# Reading a nanobody interface, one round at a time

Target, an actinomycete tetracyclin repressor-like C-terminal group 31 domain-containing protein: MLDAVVERFSERERRNWEEIAVRSAPRTADELALAMTLFAHEATTTHRTLTLARYAILVESGTQPALRARLLATGAQVNEWFHVWLRLAGSDDPERHAPILMNHWTGVVLHELAIPDPAFDPSEQLKALVAAIVGERVGT

Starting binder, a nanobody (VHH): QVQLQESGGGLVQAGGSLRLSCVASGRISENMPVVWFRQAPGKERKFVAAIQRPLIYYAESVKGRFTISRDNAKNTVHLQMNSLKPEDTAVYYCHSFSFFFGNPYWGKGTQVTVSS

Co-folded model of the target and the binder:
Amino acid sequence: MLDAVVERFSERERRNWEEIAVRSAPRTADELALAMTLFAHEATTTHRTLTLARYAILVESGTQPALRARLLATGAQVNEWFHVWLRLAGSDDPERHAPILMNHWTGVVLHELAIPDPAFDPSEQLKALVAAIVGERVGT
Amino acid sequence: QVQLQESGGGLVQAGGSLRLSCVASGRISENMPVVWFRQAPGKERKFVAAIQRPLIYYAESVKGRFTISRDNAKNTVHLQMNSLKPEDTAVYYCHSFSFFFGNPYWGKGTQVTVSS
Repeated sequence: MLDAVVERFSERERRNWEEIAVRSAPRTADELALAMTLFAHEATTTHRTLTLARYAILVESGTQPALRARLLATGAQVNEWFHVWLRLAGSDDPERHAPILMNHWTGVVLHELAIPDPAFDPSEQLKALVAAIVGERVGT
Repeated sequence: QVQLQESGGGLVQAGGSLRLSCVASGRISENMPVVWFRQAPGKERKFVAAIQRPLIYYAESVKGRFTISRDNAKNTVHLQMNSLKPEDTAVYYCHSFSFFFGNPYWGKGTQVTVSS
């Protein structure tokens, strides 16, 4: 039962990323930061319950090797789409940049889920982070 | 299925104003983003403005001149464009997407032409 639920969530996440990444790919560092901001807002408001369920499953996978293996395989495919966004937004090293951005994004989302702020708007911090990573290399 | 339709484009002199509308045929949650892009012939699509209540964002090139707003009762997003310049000439598209459900929605675009 838990195994079937994880497979369904993972496939839904993969499909969503593929469709968004292909059609809505950002073309600049600022557009990438905006997309990450909009996703954080969606994850913490419209889809709060789904996001909470996803993180609960991820934590559970730490004690269930078969579940962990399936999550890692699905996560690798989603990570590949984020690499495409990074390259199109101006990154010269998506493999190094992607975990920095995604780890920060995850922390922002988890913190908002735990302690909701009616004024939640991570746009300036994400803009600064993306610019520091991507914009530094585009200009040189 | 949700479909988007832009309207309100046209020909206007520099310094003039236009108001674009993006009407959705189905219900769109006020938390789903609606994004305006524009594309001039032979150029890359560029971000203009986004609304995902209560958050509003503008490209630097339009800040102070353009205002995005949302009328949830009419399922419509507006882009008020003031102090128009020839470089604002483009086809304007509205777009909506969901990180979780996919199915990004694109309109067919509305032409805005700003003459000198």

The site is mostly helical. The nanobody's CDR2 loop lies by target Leu34, Leu38, His41 and Asp121, while CDR3 reaches target Trp17, Ile20, Phe39, Glu42 and His47. Its framework meets target Arg27 and Glu31. Numbering is sequential along each chain, not by an antibody scheme.

All substitutions are in the binder, and each round is compared with the parent, the best design so far. Every structure and outcome here is a computed prediction, with no laboratory measurement behind it.

## Round 1: Tyr57Ser/Ser98His

Is Tyr57Ser/Ser98His harmful or helpful?

Prediction: Very harmful, apparently. In the parent, CDR2 Tyr57 rests on target Leu34, Thr37, Leu38 and Ser123 and hydrogen-bonds to Asp121, while CDR3 Ser98 hydrogen-bonds to target Glu42. The variant has no reliable pose. Lost packing at 57 and added bulk at 98 could both contribute.

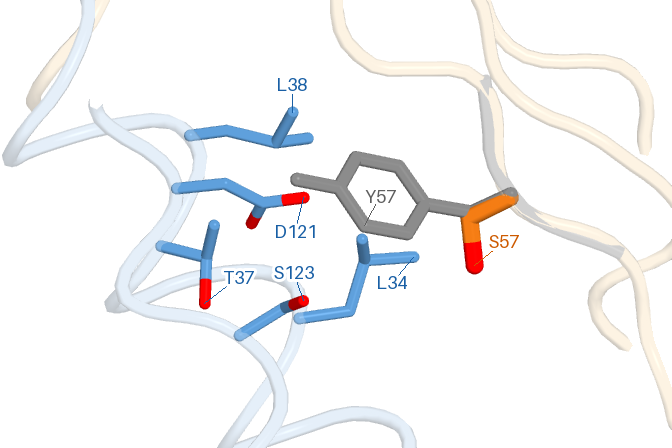
Tyr57Ser laid onto the parent's pose near target Leu34, Thr37 and Asp121, with the old side chain gray, the new one orange and target residues blue. These views use one predicted model apiece and draw its polar contacts as dashes; a bond that most other predictions lack is treated as absent in the text.

## Round 2: Ser98Arg/Gly102Ala

Does Ser98Arg/Gly102Ala improve recognition of the target?

Prediction: No, modelled recognition worsens. The parent's CDR3 bonds to target Glu42 through Ser98 and to target Asn16 through the Gly102 backbone. Arginine could in principle pair with glutamate, yet no dependable arrangement emerges. Either larger residue may crowd the loop.

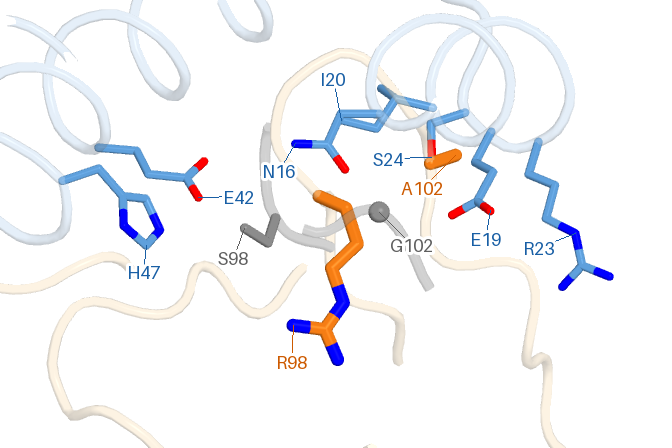
Ser98Arg/Gly102Ala laid onto the parent's pose near target Asn16, Ile20 and Glu42.

## Round 3: Ala50Val/Phe99Trp

What's the verdict on Ala50Val/Phe99Trp?

Prediction: Strongly unfavourable, with much weaker binding expected. CDR2 Ala50 grazes target Leu34, and CDR3 Phe99 nestles against target Trp17, Phe39 and Trp105. With both enlarged, the model cannot place the binder with confidence. Crowding is plausible at either position.

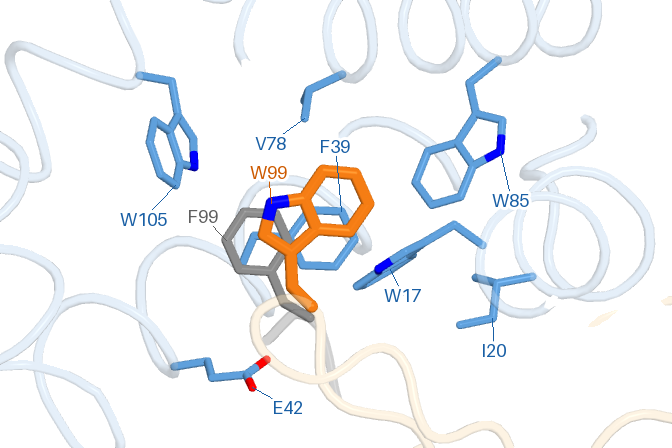
Phe99Trp with target Trp17, Phe39 and Trp105.

## Round 4: Gln52Arg/Arg53Ile

How does Gln52Arg/Arg53Ile change affinity for the target?

Prediction: Probably raises it. In CDR2, Gln52 lies against target Leu38 and His41 and hydrogen-bonds to the Leu38 backbone. Arg52 instead hydrogen-bonds to target His41, Thr45 and Thr46 and leans on Glu42, a polar patch that suits a long, positive hydrogen-bond donor. Position 53 gives up its backbone bond to target His41, which Ile53 only brushes.

Arginine looks like the source of the gain, though this round cannot separate the two. Both are carried forward in the new parent.

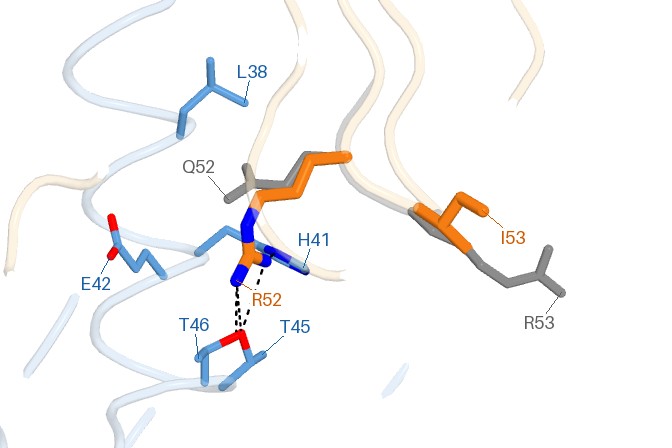
Gln52Arg/Arg53Ile with target His41, Glu42, Thr45 and Thr46.

## Round 5: Pro54Leu

Suppose Pro54Leu were present. Would the nanobody become a poorer binder?

Prediction: Yes, a poorer one is expected. CDR2 Pro54 skims target His41, whereas Leu54 makes no lasting contact, and neighbouring Leu55 leaves target Asp121. A salt bridge from binder Glu44 to target Arg27 and a hydrogen bond from binder Tyr57 to target His41 do not compensate. Proline's rigidity may help shape this loop.

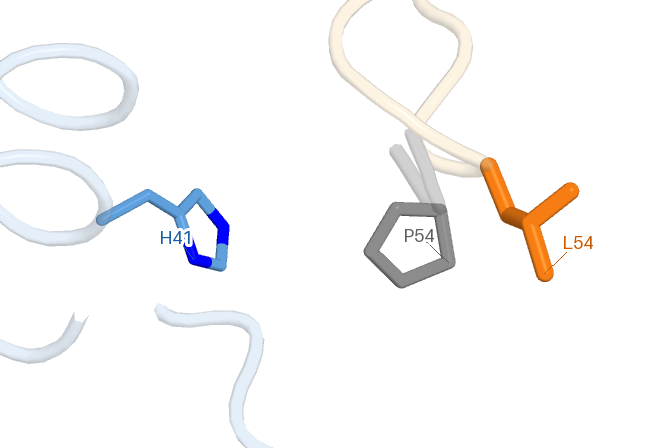
Pro54Leu with target His41.

## Round 6: Ser98Gly/Gly102Asn

Is Ser98Gly/Gly102Asn an upgrade over the parent for binding?

Prediction: No, it's a steep downgrade in the model, leaving no trustworthy pose. Gly98 lacks the hydroxyl with which serine can bond to target Glu42, and Asn102 adds a side chain where glycine's backbone meets target Asn16. Either could unsettle CDR3.

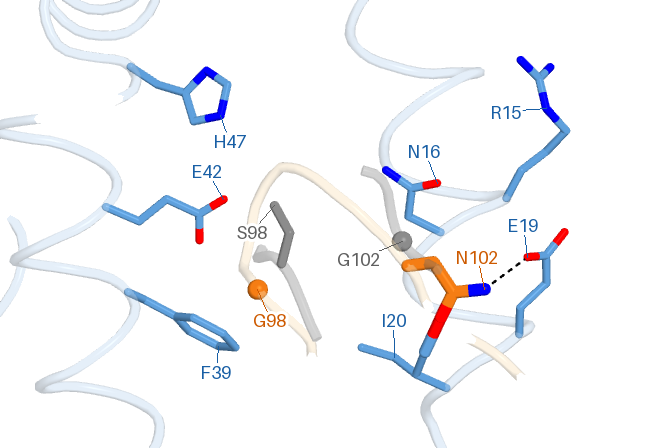
Ser98Gly/Gly102Asn with target Asn16, Glu19 and Glu42.

## Round 7: Ser98His

Is Ser98His alone harmful or helpful?

Prediction: Harmful, apparently. The hydrogen bond to target Glu42 gives way to glancing contact with Phe39 and Glu42. Binder Phe100, Phe101 and Leu55 lose their packing on target Glu42, His47 and Asp121, respectively, although binder Tyr57 gains a bond to target His41. Position 98 seems to need a small hydrogen-bond donor, consistent with the arginine and glycine variants.

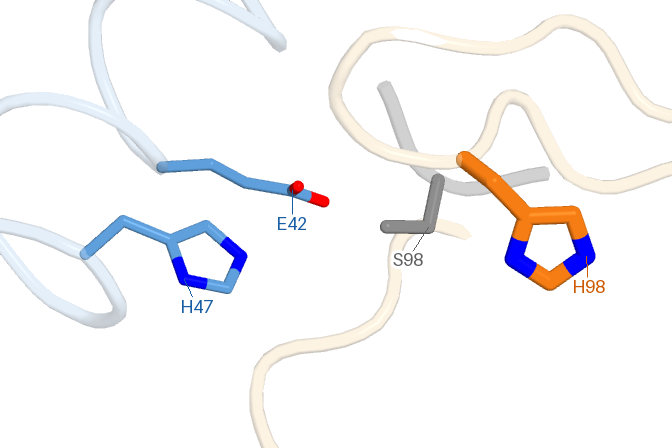
Ser98His with target Glu42 and His47.

## Round 8: Arg52Ile

Does Arg52Ile improve recognition of the target?

Prediction: No, modelled recognition worsens sharply, and the binder's placement becomes uncertain. Isoleucine's short, nonpolar side chain cannot reproduce arginine's hydrogen bonds to target His41, Thr45 and Thr46. This supports a need for reach and polarity, which the original glutamine also offers in part.

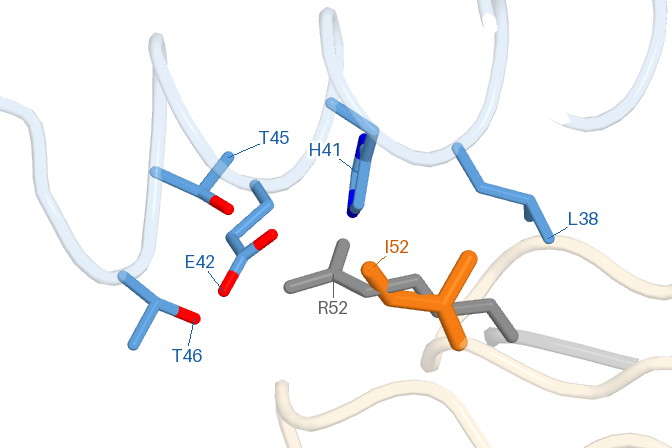
Arg52Ile with target His41, Thr45 and Thr46.

## Round 9: Phe97Gly

What's the verdict on Phe97Gly?

Prediction: Strongly unfavourable, with much weaker binding expected. CDR3 Phe97 sits against target Phe39 in the parent, and the glycine variant finds no convincing pose. Removing the ring probably leaves a hydrophobic gap and loosens the loop.

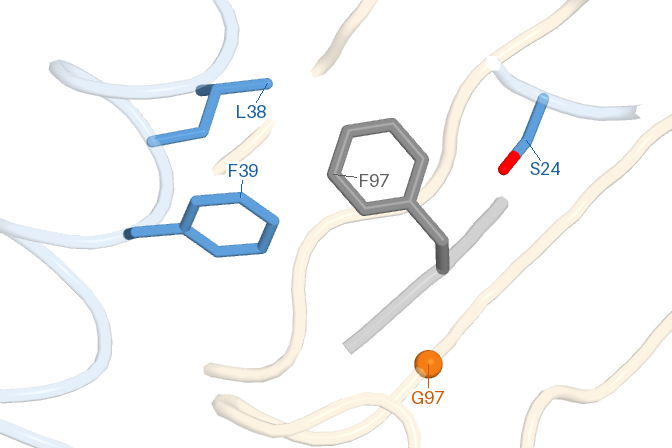
Phe97Gly with target Leu38 and Phe39.

## Round 10: Ala50Ser

How does Ala50Ser change affinity for the target?

Prediction: Probably lowers it greatly. Ala50 makes only light contact with target Leu34, yet serine leaves no reliable pose. So faint a contact hardly explains the loss. Together with the valine variant, it suggests a tight, nonpolar spot.

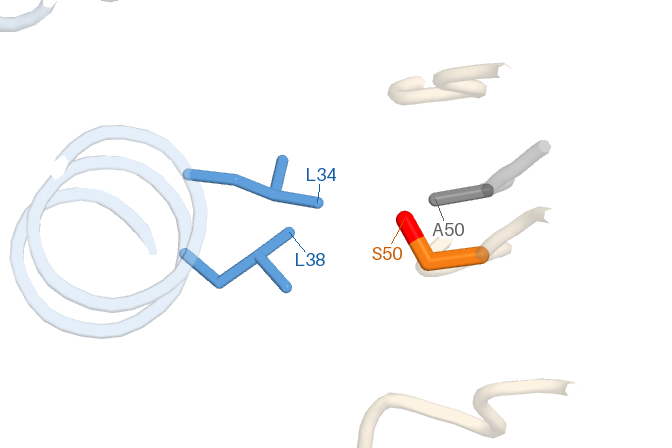
Ala50Ser with target Leu34 and Leu38.

## Round 11: Val35Ile/Phe99Val

Suppose Val35Ile/Phe99Val were present. Would the nanobody become a poorer binder?

Prediction: Yes, a poorer one is expected. In CDR1, Ile35 firms up valine's marginal contact with target Leu38. Val99 still meets target Trp17 and Phe39 and keeps the backbone bond to Glu42, but loses the one to Asn16. Valine may underfill the space that phenylalanine occupies, though Ile35 could share the blame.

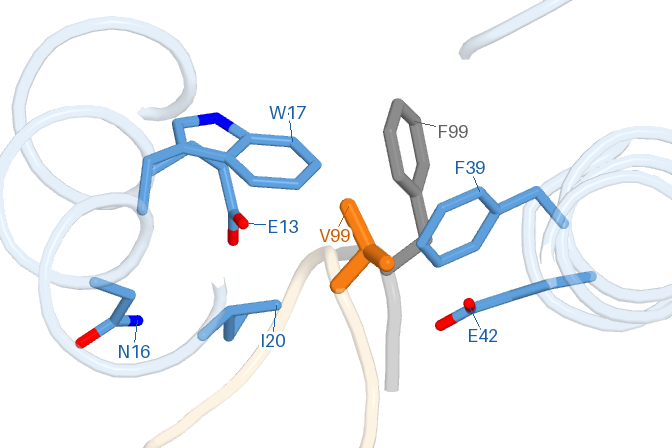
Phe99Val with target Asn16, Trp17, Phe39 and Glu42.

## Round 12: Arg52Tyr/Tyr57Pro

Is Arg52Tyr/Tyr57Pro an upgrade over the parent for binding?

Prediction: No, it's a major downgrade in the model, with no credible pose. Tyrosine is unlikely to match arginine's bonds to target His41, Thr45 and Thr46. Proline replaces a residue touching target Leu34, Asp121 and Ser123 and may distort the backbone. Their separate effects are unknown.

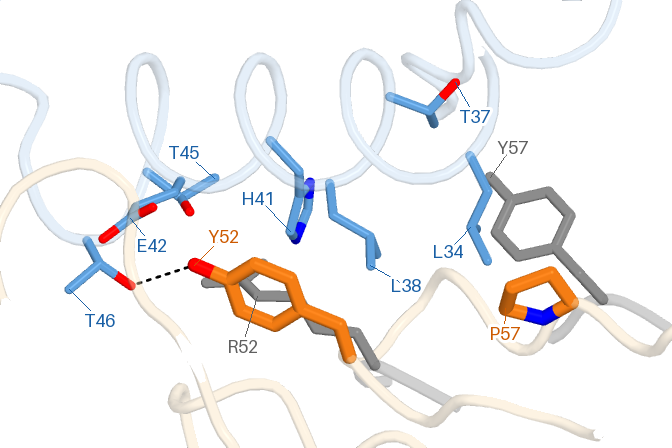
Arg52Tyr/Tyr57Pro with target Leu34, His41, Thr45 and Thr46.

## Round 13: Phe100Leu

Is Phe100Leu harmful or helpful?

Prediction: Harmful, apparently. CDR3 Phe100 covers target Glu42, Ala43, His47 and Leu50, and its backbone bonds to Asn16. Leu100 retains only His47, even as binder Glu44 gains the salt bridge to target Arg27. The flat ring seems to fit this surface better than a branched chain.

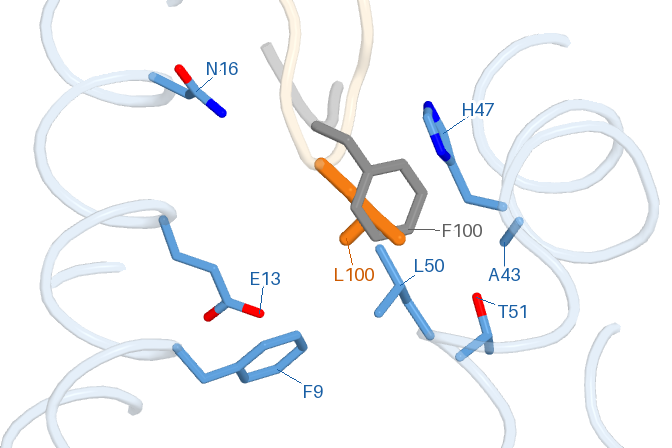
Phe100Leu with target Ala43, His47 and Leu50.

## Round 14: Ile53Tyr/Phe100Trp

Does Ile53Tyr/Phe100Trp improve recognition of the target?

Prediction: No, modelled recognition worsens. Tyr53 loses isoleucine's faint touch on target His41. Trp100 keeps target His47 and Leu50 and reaches Thr51 and Arg54, but gives up Glu42, Ala43 and the bond to Asn16. Binder Glu44 again pairs with target Arg27. The larger ring may shift out of place, although Tyr53 cannot be ruled out as a cause.

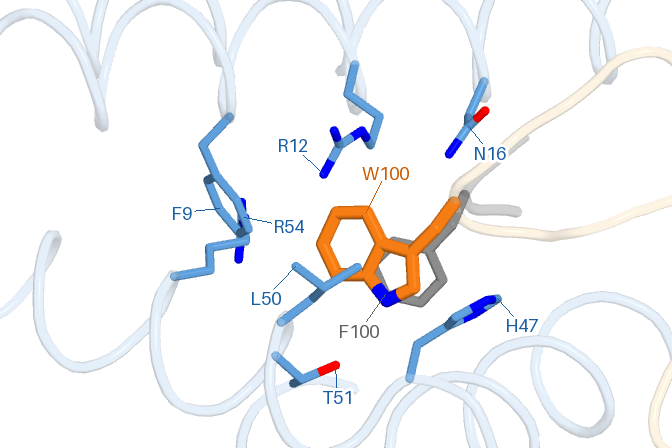
Phe100Trp with target His47, Leu50, Thr51 and Arg54.

## Round 15: Phe97Val/Gly102Glu

What's the verdict on Phe97Val/Gly102Glu?

Prediction: Unfavourable, with weaker binding expected. Val97 preserves contact with target Phe39, while Glu102 loses glycine's backbone bond to target Asn16 and merely brushes Ile20. Binder Glu44 bridges to target Arg27 here too. Reduced bulk at 97 or reduced backbone freedom at 102 could be responsible.

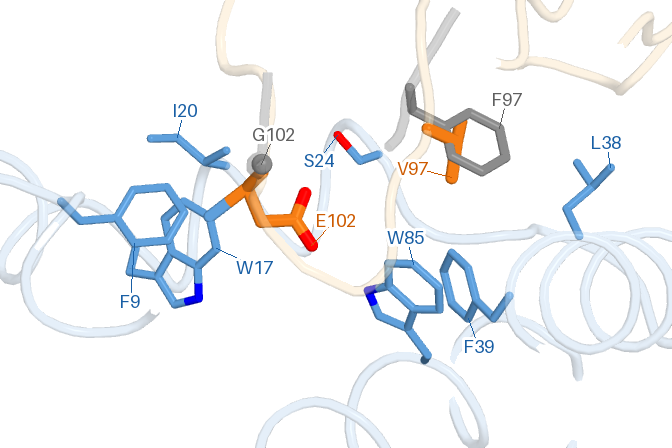
Phe97Val/Gly102Glu with target Ile20, Leu38 and Phe39.

## Round 16: Tyr57Trp/Phe97Thr

How does Tyr57Trp/Phe97Thr change affinity for the target?

Prediction: Probably lowers it greatly, and no firm pose remains. Tryptophan may be too bulky for tyrosine's place beside target Leu34, Asp121 and Ser123. Threonine puts a small, polar group where phenylalanine meets target Phe39. Either might account for the loss.

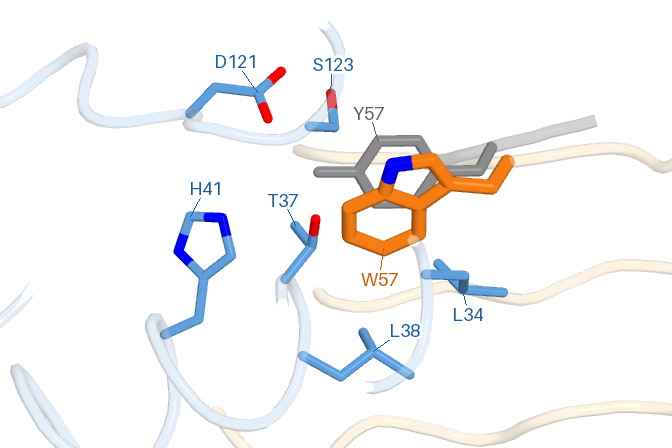
Tyr57Trp with target Leu34, Asp121 and Ser123.

## Round 17: Tyr57Ile

Suppose Tyr57Ile were present. Would the nanobody become a poorer binder?

Prediction: No, a better one is expected. Ile57 gives up tyrosine's hydrogen bond to target Asp121 and contact with Leu34, and settles against Thr37 and Ser123. In the framework, Phe37 now packs against target Glu31 and Arg45 forms a salt bridge with it. Binder Phe97 moves from target Phe39 to Leu38.

A compact hydrophobic side chain may let the whole nanobody seat more closely. Ile57 joins the parent.

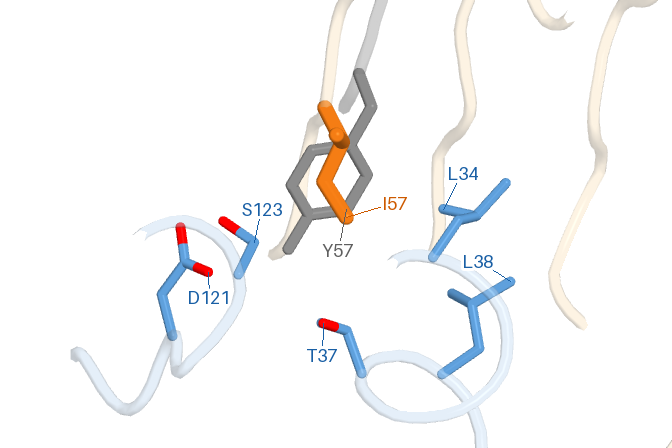
Tyr57Ile with target Thr37, Asp121 and Ser123.

## Round 18: Pro33Ala

Is Pro33Ala an upgrade over the parent for binding?

Prediction: Yes, it's an upgrade in the model. CDR1 position 33 rests on target Leu38 with either residue. In CDR3, Pro104 gains contact with target Ile20, while Phe99 loses its backbone bond to target Asn16. These contacts do not clearly explain the gain, though alanine may allow a small backbone adjustment. Ala33 is kept.

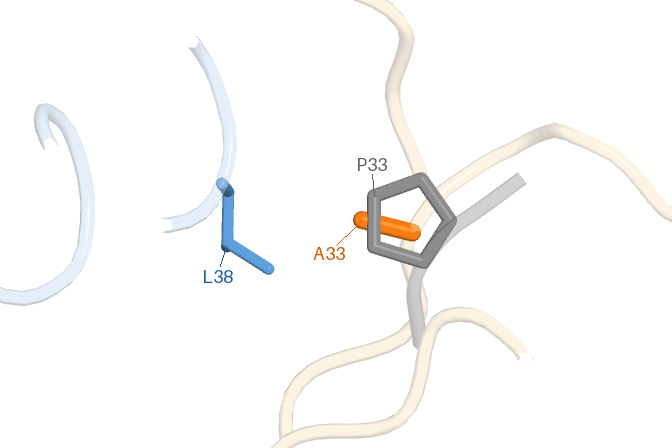
Pro33Ala with target Leu38.

## The resulting design

The best design carries Pro33Ala/Gln52Arg/Arg53Ile/Tyr57Ile. It is predicted to bind far better than the starting nanobody, with a confidently modelled interface.

Final sequence: QVQLQESGGGLVQAGGSLRLSCVASGRISENMAVVWFRQAPGKERKFVAAIRIPLIIYAESVKGRFTISRDNAKNTVHLQMNSLKPEDTAVYYCHSFSFFFGNPYWGKGTQVTVSS

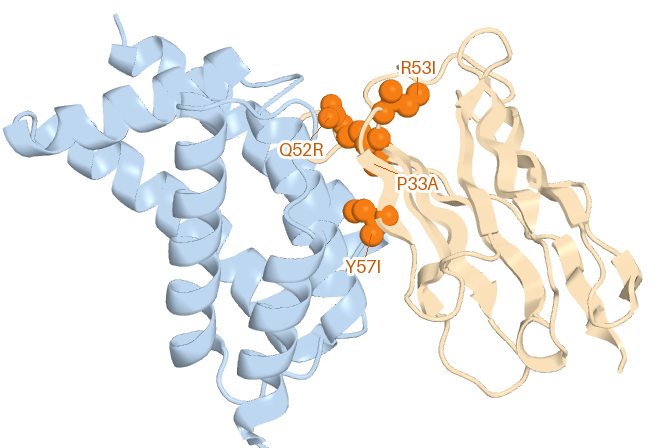
The final complex, with the target pale blue, the binder pale orange and side chains that differ from the start shown as orange spheres.

## What this target wants from a binder

The predictions favour phenylalanines in CDR3: Phe97 against target Ile20 and Leu38, Phe99 among target Trp17, Phe39 and Trp85, and Phe100 over target Ala43, His47 and Leu50. They also favour a small hydrogen-bond donor at 98, facing target Glu42, and glycine at 102, although the evidence for 99 and 102 comes only from paired substitutions.

In CDR2, the modelled preference is for a long, positive donor at 52 to engage target His41, Thr45 and Thr46, and a compact hydrophobic residue at 57 beside target Leu34, Thr37 and Ser123. Alanine suits binder positions 33 and 50, and proline suits 54. The framework adds salt bridges from Arg45 to target Glu31 and from Lys63 to target Glu124.

The predictions argue against resizing the CDR3 rings, crowding 98, making 52 nonpolar or making 50 polar. They also caution against judging a design by one contact: the salt bridge from binder Glu44 to target Arg27 recurs in variants predicted to bind worse, while the favoured Ile57 sacrifices a hydrogen bond.